The target is pyroglutamyl-peptidase I from a flowering plant (Pentapetalae), an enzyme that removes pyroglutamate from the amino terminus of peptides.

Target sequence, possibly a single domain: MGSEGPKSVTIHVTGFKKFHGVAQNPTETTVNSLKDFVKKRGLPAGVTLGSCTVLETAGEGGLPTLLKVIESESSSENSSNNGQVIWLHLGVNSGSTKFAIESLAVNEATFRCADELGWQPQRLPIVPEDGGINQARKTSCSAEGILEFLKKKGFEVTMSDDAGRFVCNYVYYHSLRFAEKKGHKSIFVHVPTFNRVNQETQMEFVVALLEAIASTC

Starting design, a 91-residue minibinder: SKLTLKELIKLAEKRLKVFRKLYKVRKKFEAKAEGMSGEEREEYLAAIKEFFNAKKNHVTDDTNITEAEIEKQFEKYRKARKEYGLSAEDN

Computed backbone of the complex, before any changes:
């Protein structure tokens, strides 16, 4: 009874540009290489890699790009295949040695430093209409299923319910909101720097992550 | 909530336009600080930080604000800060 859902799954992937304190963002490198890497490795039948987009590491700088991709890909991909559409966001956590599957985003912007447009809000609701800064939006992806799949493949991965309160959480909260409106799904995964987990391993991880998402949707 | 995705995109683009204007003006003011030293420089940079964060936190969708208007508002803020002692606790 496991995969009784739609026959096709399209997964769109985003990453982030470099920012203060992170001269090389592994997610930018990964996202820019992903289409070529997947072409060589292949994906399971019924799984399609959609758009691959690198966002500015700024709350208000990244949001229009994200929304435009969501709008554009919703009208062309979803109507054609009548399948599931999933948004996978990748962001770097410089302090971690493990991949982290983020189960939720919180409606709070409290930036520990200024973003790339110089904005550093404190205790500001991301979407005031949703309620206060303690309001959360949870992924409708099976975070536990994705975690288990990746652990069986031997990856160092954990579950997280704290994506922080910086640009990653900001983007994730908006993505969860818009995915809900579109009948899509959204999930955020934090990755270590290349110094902790090299590029080859991170590319292998992302392909396995695409498989995990598709097998558990 | 009741806005279409296309309307939300337009709103986000308008907000970004204002954010880029604010950032451009902020960098211009920060460049002036390179000619300052000591307590004057520290107080000037603090005023910049406070003003531009407050502006960004309360950005409306109005894209009519010009760089000249932003500069005028900052100078008014600095004058008020000096006259009323509205310094952020940066002493």
């Amino acid at each position: 009874m496991g995969s009784e859902g739609p026959k096709s799954v399209t997964i769109h992937v985003t990453g982030f540009k470099k920012f203060h304190g992170v001269a090389q963002n592994p997610t930018e490198t990964t996202v820019n290489s992903l289409k070529d890497f997947v072409k060589k490795r292949g994906l399971p039948a019924g799984v399609t890699l959609g758009s691959c987009t690198v966002l500015e590491t700024a709350g208000e700088g990244g949001l229009p790009t994200l929304l435009k991709v969501i709008e554009s890909e919703s009208s062309s991909e979803n109507s054609s295949n009548n399948g599931q559409v999933i948004w996978l966001h990748l962001g770097v956590n410089s302090g971690s040695t493990k991949f982290a599957i983020e189960s939720l985003a919180v409606n709070e912007a409290t930036f520990r430093c200024a973003d790339e447009l110089g904005w550093q809000p404190q205790r500001l609701p991301i979407v005031p209409e949703d309620g206060g800064i303690n309001q959360a939006r949870k992924t409708s992806c099976s975070a536990e299923g994705i975690l288990e799949f990746l652990k069986k493949k031997g990856f160092e991965v954990t579950m997280s319910d704290d994506a922080g309160r910086f640009v990653c959480n900001y983007v994730y909260y908006h993505s969860l909101r818009f995915a809900e409106k579109k009948g899509h799904k959204s999930i955020f995964v934090h990755v270590p720097t290349f110094n902790r987990v090299n590029q080859e391993t991170q590319m292998e991880f992302v392909v396995a992550l695409l498989e995990a998402i598709a097998s558990t949707c | 909530s009741k806005l279409t995705l296309k309307e939300l995109i337009k709103l986000a683009e308008k907000r970004l336009k204002v954010f880029r204007k604010l950032y451009k003006v902020r960098k211009k003011f920060e460049a002036k600080a390179e000619g300052m030293s000591g307590e004057e420089r520290e107080e000037y940079l603090a005023a910049i930080k406070e003003f531009f964060n407050a502006k960004k936190n309360h950005v409306t969708d109005d894209t009519n604000i010009t760089e000249a208007e932003i500069e005028k508002q900052f100078e008014k803020y600095r004058k008020a800060r000096k006259e009323y002692g509205l310094s952020a606790e940066d002493n």

The site has a helical part, including target residues L63, P64, L67, K68, E71 and F178, and a loop part, including E56, E60, G61 and E116 to P121. Binder helix 1 spans both, while helix 2 meets the loop around target W119.

Structures and outcomes alike are computational: a model, not an assay, decides each verdict. Each mutant is built on and compared with the reference, the best design so far.

## Mutant 1: positions 13 and 19

Versus the starting design, the mutant with E to D at position 13 and F to K at position 19 is predicted to be a far weaker binder. In the reference, binder E13 forms a salt bridge with target K68, and binder F19 rests against target E60 and W119. The mutant cannot be placed reliably, so its contacts are unknown, and this comparison does not separate the substitutions.

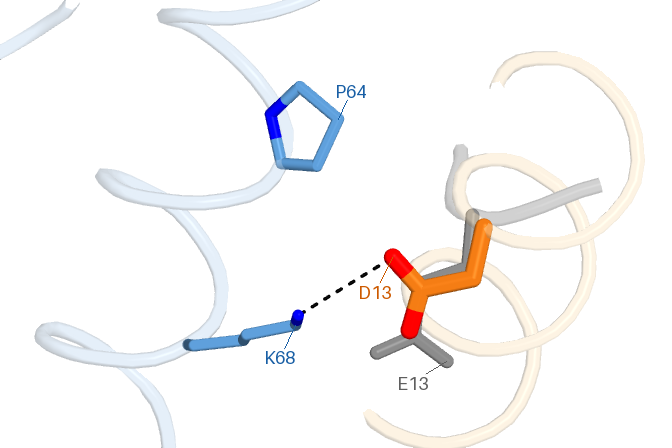
E to D at position 13 beside target P64 and K68, with the old side chain gray, the new one orange and target residues blue. These views use one predicted model apiece and draw its polar contacts as dashes; only those that persist from model to model count as bonds in the text.

## Mutant 2: position 56

Applied to the reference, K to M at position 56 is predicted to favor binding greatly. The lysine, in helix 2, lies against target W119 and hydrogen-bonds to the backbone of target L117. Methionine keeps only the tryptophan contact. Elsewhere, binder F19 reaches target L117, and binder K6 gains a salt bridge with target E71. A flexible nonpolar side chain probably covers the indole ring without the cost of partly burying a charge. This mutant becomes the reference.

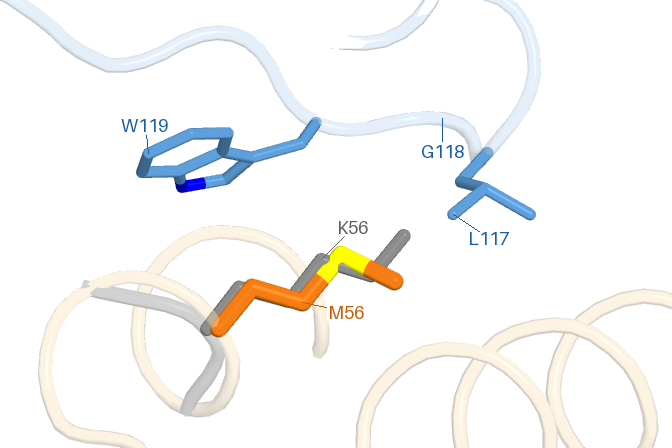
K to M at position 56, with target L117, G118 and W119.

## Mutant 3: position 56

Carrying M to R at position 56, the binder is severely impaired in predicted binding relative to the reference. Arginine touches target W119 and restores the hydrogen bond to target L117. However, binder F19 loses contact with both residues, and binder R26 loses its hydrogen bond to the backbone of target G118. The restored bond apparently cannot compensate for a charge here, and methionine stays.

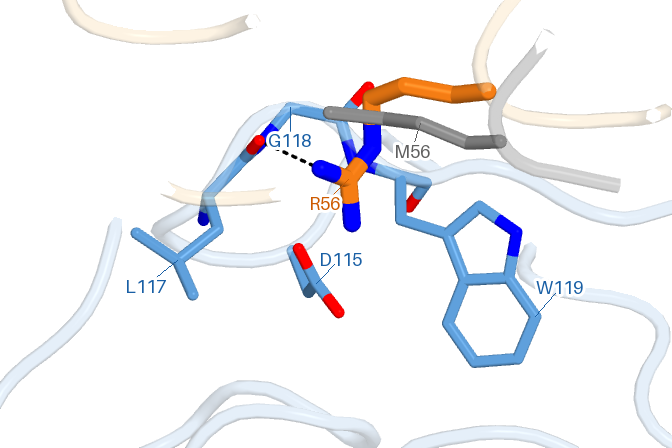
M to R at position 56, with target D115, L117, G118 and W119.

## Mutant 4: position 15

R to A at position 15 gives a worse predicted binder. The helix 1 arginine forms a salt bridge with target E60, which alanine scarcely reaches. The bridge between binder R20 and target E56 also disappears, although binder N57 gains contact with target L124. Lost charge pairing with this acidic loop is the likely cause, and the substitution is dropped.

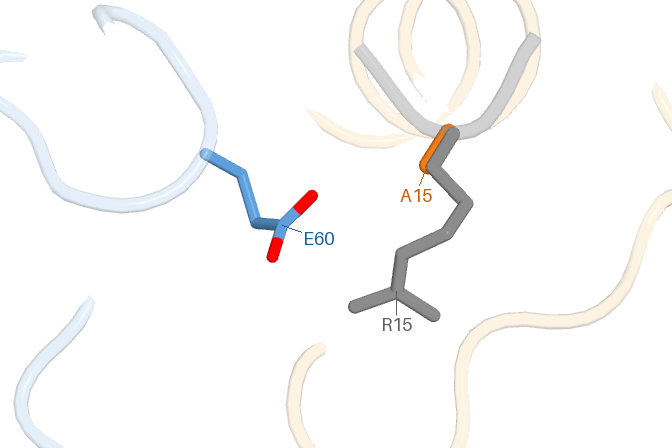
R to A at position 15, with target E60.

## Mutant 5: positions 15 and 56

With R to Y at position 15 and M to H at position 56, the mutant is modelled to bind much less strongly than the reference. Tyrosine leans on target E60 but offers no opposite charge. Histidine contacts target G118 and W119 and, like lysine and arginine, hydrogen-bonds to the L117 backbone. Binder L5, L16 and F19 lose contact with target K182, G61 and L117, respectively. Both the missing salt bridge and renewed polarity at position 56 may contribute; neither substitution is kept.

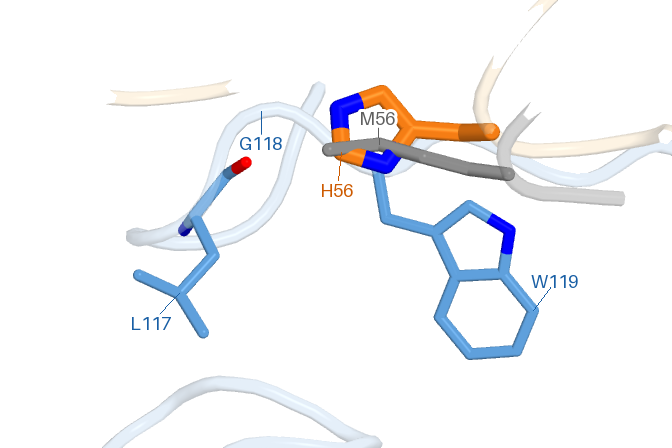
M to H at position 56, with target L117, G118 and W119.

## Mutant 6: positions 12 and 20

After A to P at position 12 and R to L at position 20, predicted engagement with the target fades sharply. In the reference, binder A12 sits against target L63 and P64, and binder R20 pairs with target E56. No dependable bound arrangement emerges for the mutant, which is discarded. Proline lacks the amide hydrogen that a helix interior needs, and leucine cannot form a salt bridge, so either could be responsible.

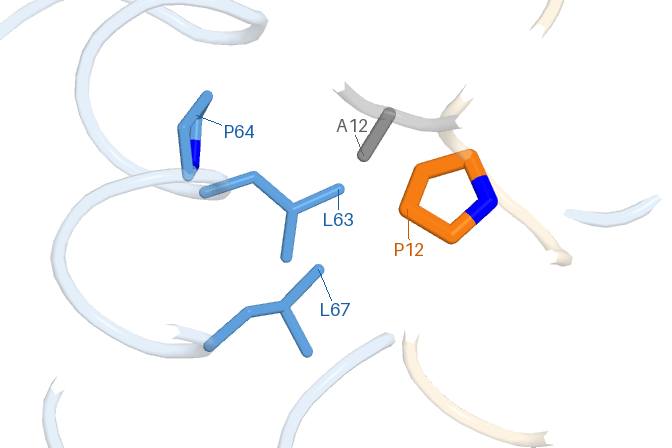
A to P at position 12, with target L63, P64 and L67.

## Mutant 7: position 19

Versus the reference, the mutant with F to R at position 19 is expected to be the weaker binder. Arginine preserves the contacts with target E60 and W119 but not L117, and binder L5 separates from target K182. An aromatic ring probably suits the surface beside the tryptophan better than a charged group does, despite the nearby glutamate. Phenylalanine is retained.

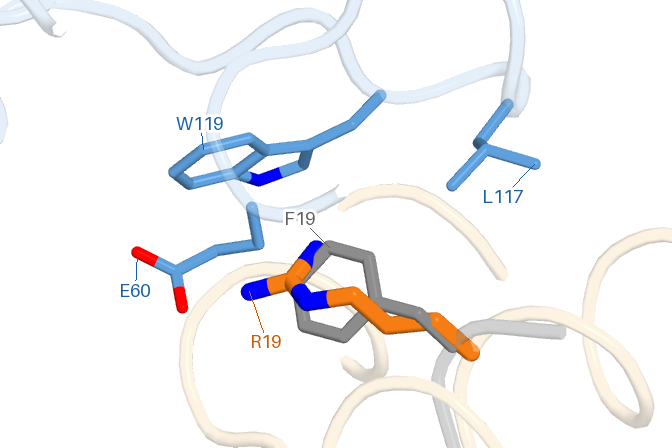
F to R at position 19, with target E60, L117 and W119.

## Mutant 8: position 15

Applied to the reference, R to E at position 15 disfavors computed binding. The salt bridge with target E60 gives way to two negative charges close together. Since alanine also does worse, losing the attraction may be explanation enough, with repulsion a possible addition. Arginine stays.

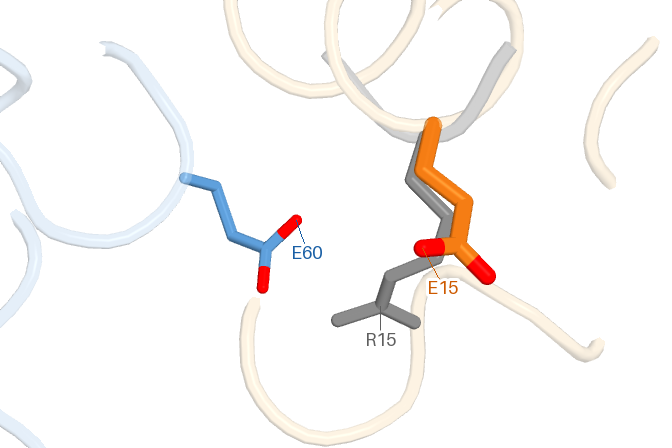
R to E at position 15, with target E60.

## Mutant 9: position 13

Carrying E to D at position 13, the binder is essentially unchanged in predicted binding, and the reference stands. The shorter aspartate no longer lies along target K68 but keeps the salt bridge, suggesting that the extra packing matters little. This points to the lysine at position 19 as the likelier liability in mutant 1, although the background differs.

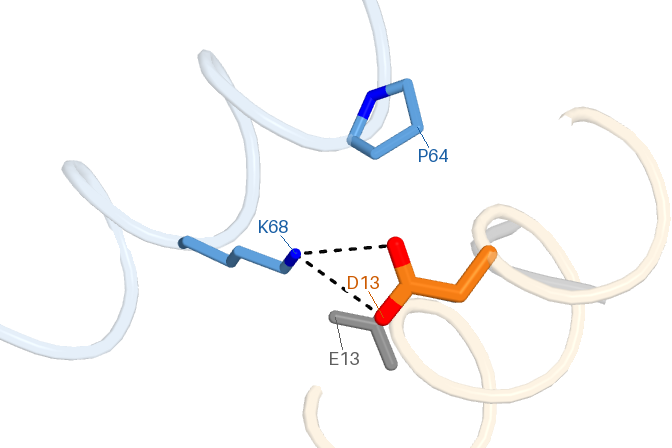
E to D at position 13, with target P64 and K68.

## Mutant 10: positions 26 and 65

R to G at position 26 with I to P at position 65 yields a better predicted binder. Glycine removes the hydrogen bond from helix 1 to the backbone of target G118, and binder F19 loses contact with target L117. Position 65, in a binder loop, has no consistent target contact before or after. The contacts do not explain the gain; proline might stiffen the loop, but neither substitution is tested alone. Both pass into the new reference.

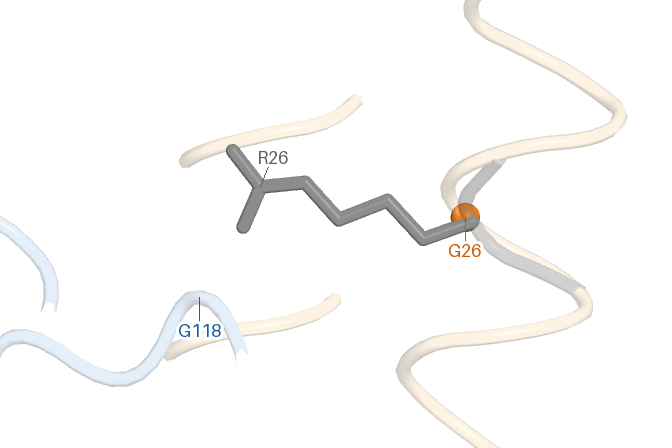
R to G at position 26, with target G118.

## Mutant 11: positions 23 and 57

With Y to V at position 23 and N to V at position 57, the mutant is computed to bind far less strongly than the reference. The helix 1 tyrosine covers target L117 and G118, whereas valine reaches only L117. In helix 2, a glancing contact replaces the asparagine's hydrogen bond to target W119. Binder F19 and M56 gain contacts on this loop, but binder K49 and N53 lose interactions with target Q120, as does binder L5 with target K182. The lost hydrogen bonds and valine's modest helix propensity may both matter. The pair is not kept.

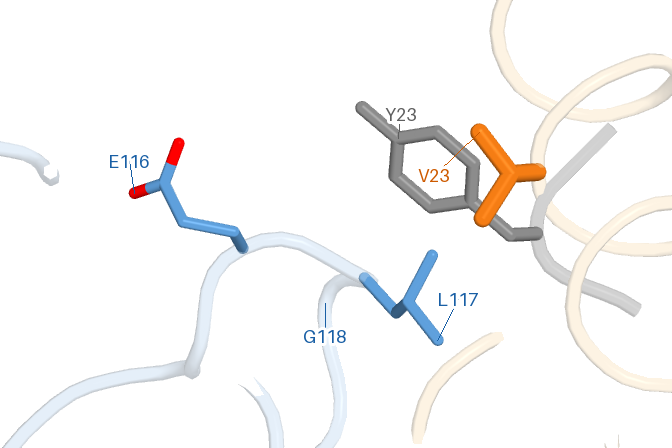
Y to V at position 23, with target E116, L117 and G118.

## Mutant 12: positions 15 and 23

After R to K at position 15 and Y to L at position 23, modelled engagement with the target falls steeply. In the reference, the arginine pairs with target E60 and the tyrosine covers target L117 and G118. The replacements preserve charge and hydrophobic character, respectively, yet the mutant's placement is too uncertain to assign contacts or a cause. The reference is retained.

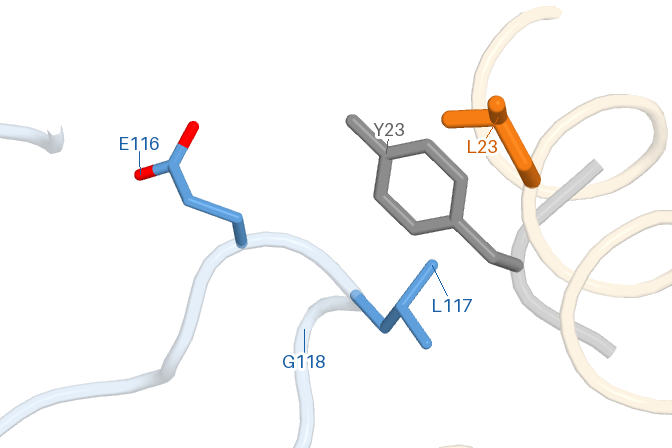
Y to L at position 23, with the mutant overlaid on the reference's pose beside target E116, L117 and G118.

## Mutant 13: positions 19 and 23

Versus the reference, the mutant with F to R at position 19 and Y to L at position 23 is predicted to be the weaker binder. Arginine still meets target E60 and W119, while leucine keeps target L117 but not G118. Binder L5 and K49 lose their contacts with target K182 and Q120, respectively. Because this arginine is already unfavorable in mutant 7, the leucine's share is unclear. Neither is carried forward.

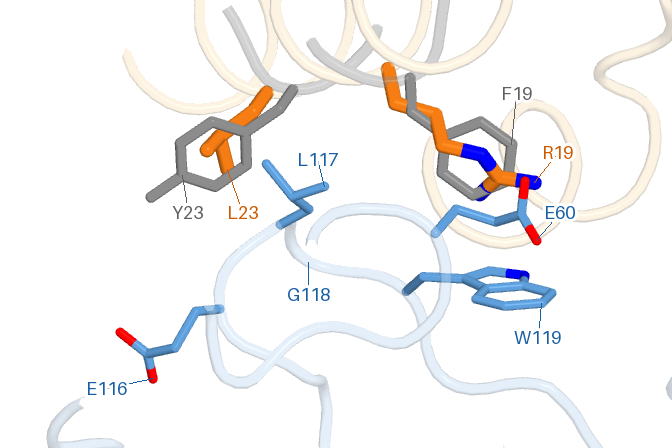
F to R at position 19 and Y to L at position 23, with target E60, L117, G118 and W119.

## Mutant 14: positions 15 and 19

Applied together, R to N at position 15 and F to K at position 19 strongly disfavor predicted binding. Asparagine only grazes target E60, the arginine's former partner. Lysine takes over the ring's contacts with target E60 and W119, and binder N57 gains target L124. The discarded mutant plausibly combines two earlier penalties: a lost salt bridge and a charge in place of an aromatic ring.

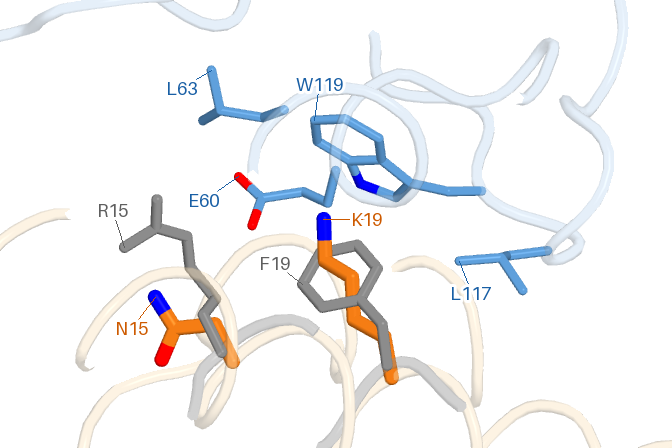
R to N at position 15 and F to K at position 19, with target E60, L63, L117 and W119.

## Mutant 15: positions 16 and 78

Carrying L to A at position 16 and R to H at position 78, the binder is improved in predicted binding. The helix 1 leucine contacts target G61 and P64, whereas alanine keeps only P64. Binder R20 now hydrogen-bonds to the backbone of target G61, while binder K49 loses its bond to target Q120. The smaller side chain may make room for R20. Position 78, in helix 3, makes no persistent target contact with either residue, but an indirect contribution cannot be excluded. This mutant becomes the reference.

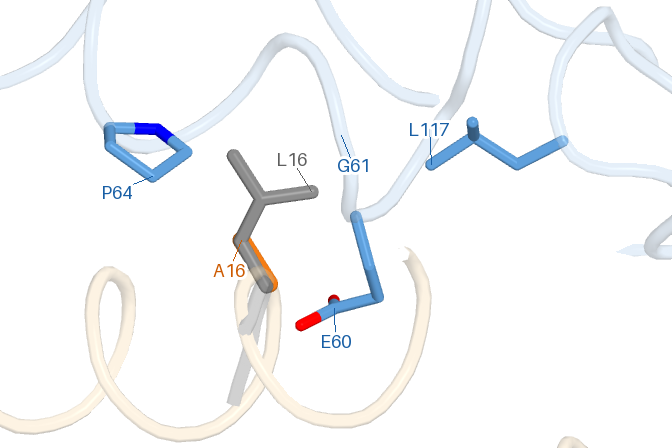
L to A at position 16, with target E60, G61, P64 and L117.

## Mutant 16: position 13

E to D at position 13 brings no appreciable change in predicted binding. Aspartate gives up the glutamate's packing against target P64 and K68 but again holds the K68 salt bridge, which appears sufficient. The reference keeps glutamate.

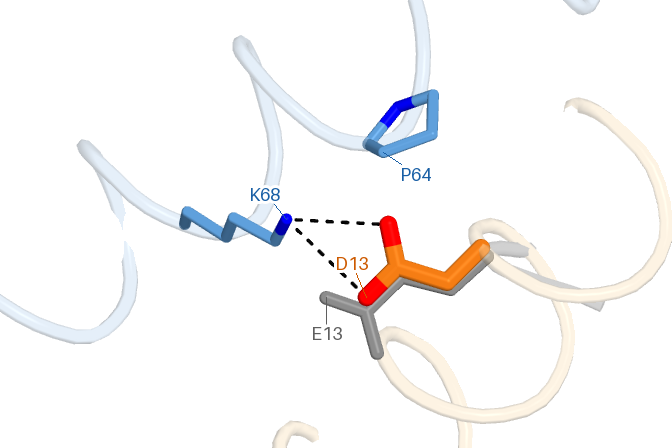
E to D at position 13, with target P64 and K68.

## The final design and what the target favors

The best design is mutant 15, with A16, G26, M56, P65 and H78 as its new residues. Its interface is modelled with confidence, and it is predicted to bind far better than the starting design.

Final sequence: SKLTLKELIKLAEKRAKVFRKLYKVGKKFEAKAEGMSGEEREEYLAAIKEFFNAKMNHVTDDTNPTEAEIEKQFEKYHKARKEYGLSAEDN

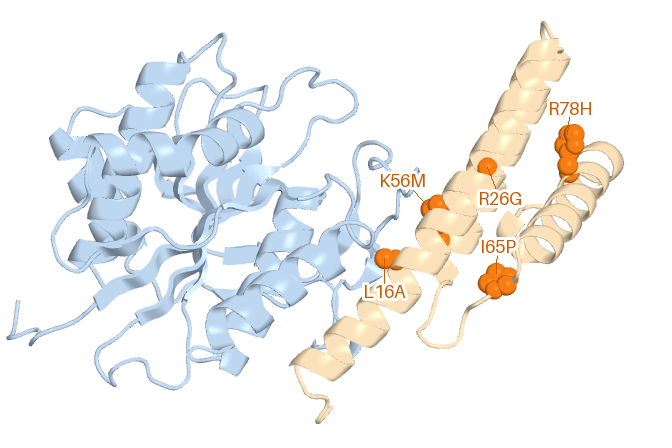
The final complex, with the target pale blue, the binder pale orange and side chains that differ from the start as orange spheres.

On the target's helices, the predicted interface uses nonpolar binder residues L5, L8, I9 and A12 to cover target L63, L67 and F178, although none is tested alone. Either acidic residue serves at position 13, opposite target K68.

On the loops, the predictions favor arginine at position 15 for target E60, and uncharged, hydrophobic side chains against target W119: phenylalanine at 19 and, most clearly, methionine at 56. Paired substitutions give weaker support for a small residue at 16, arginine at 20 facing target E56, tyrosine at 23 on target L117, and asparagine at 57 bonded to target W119.

The predictions disfavor positive charge at 19 or 56, even when position 56 gains a hydrogen bond from it, and removal or reversal of the charge at 15. Proline at 12, inside helix 1, is probably also best avoided.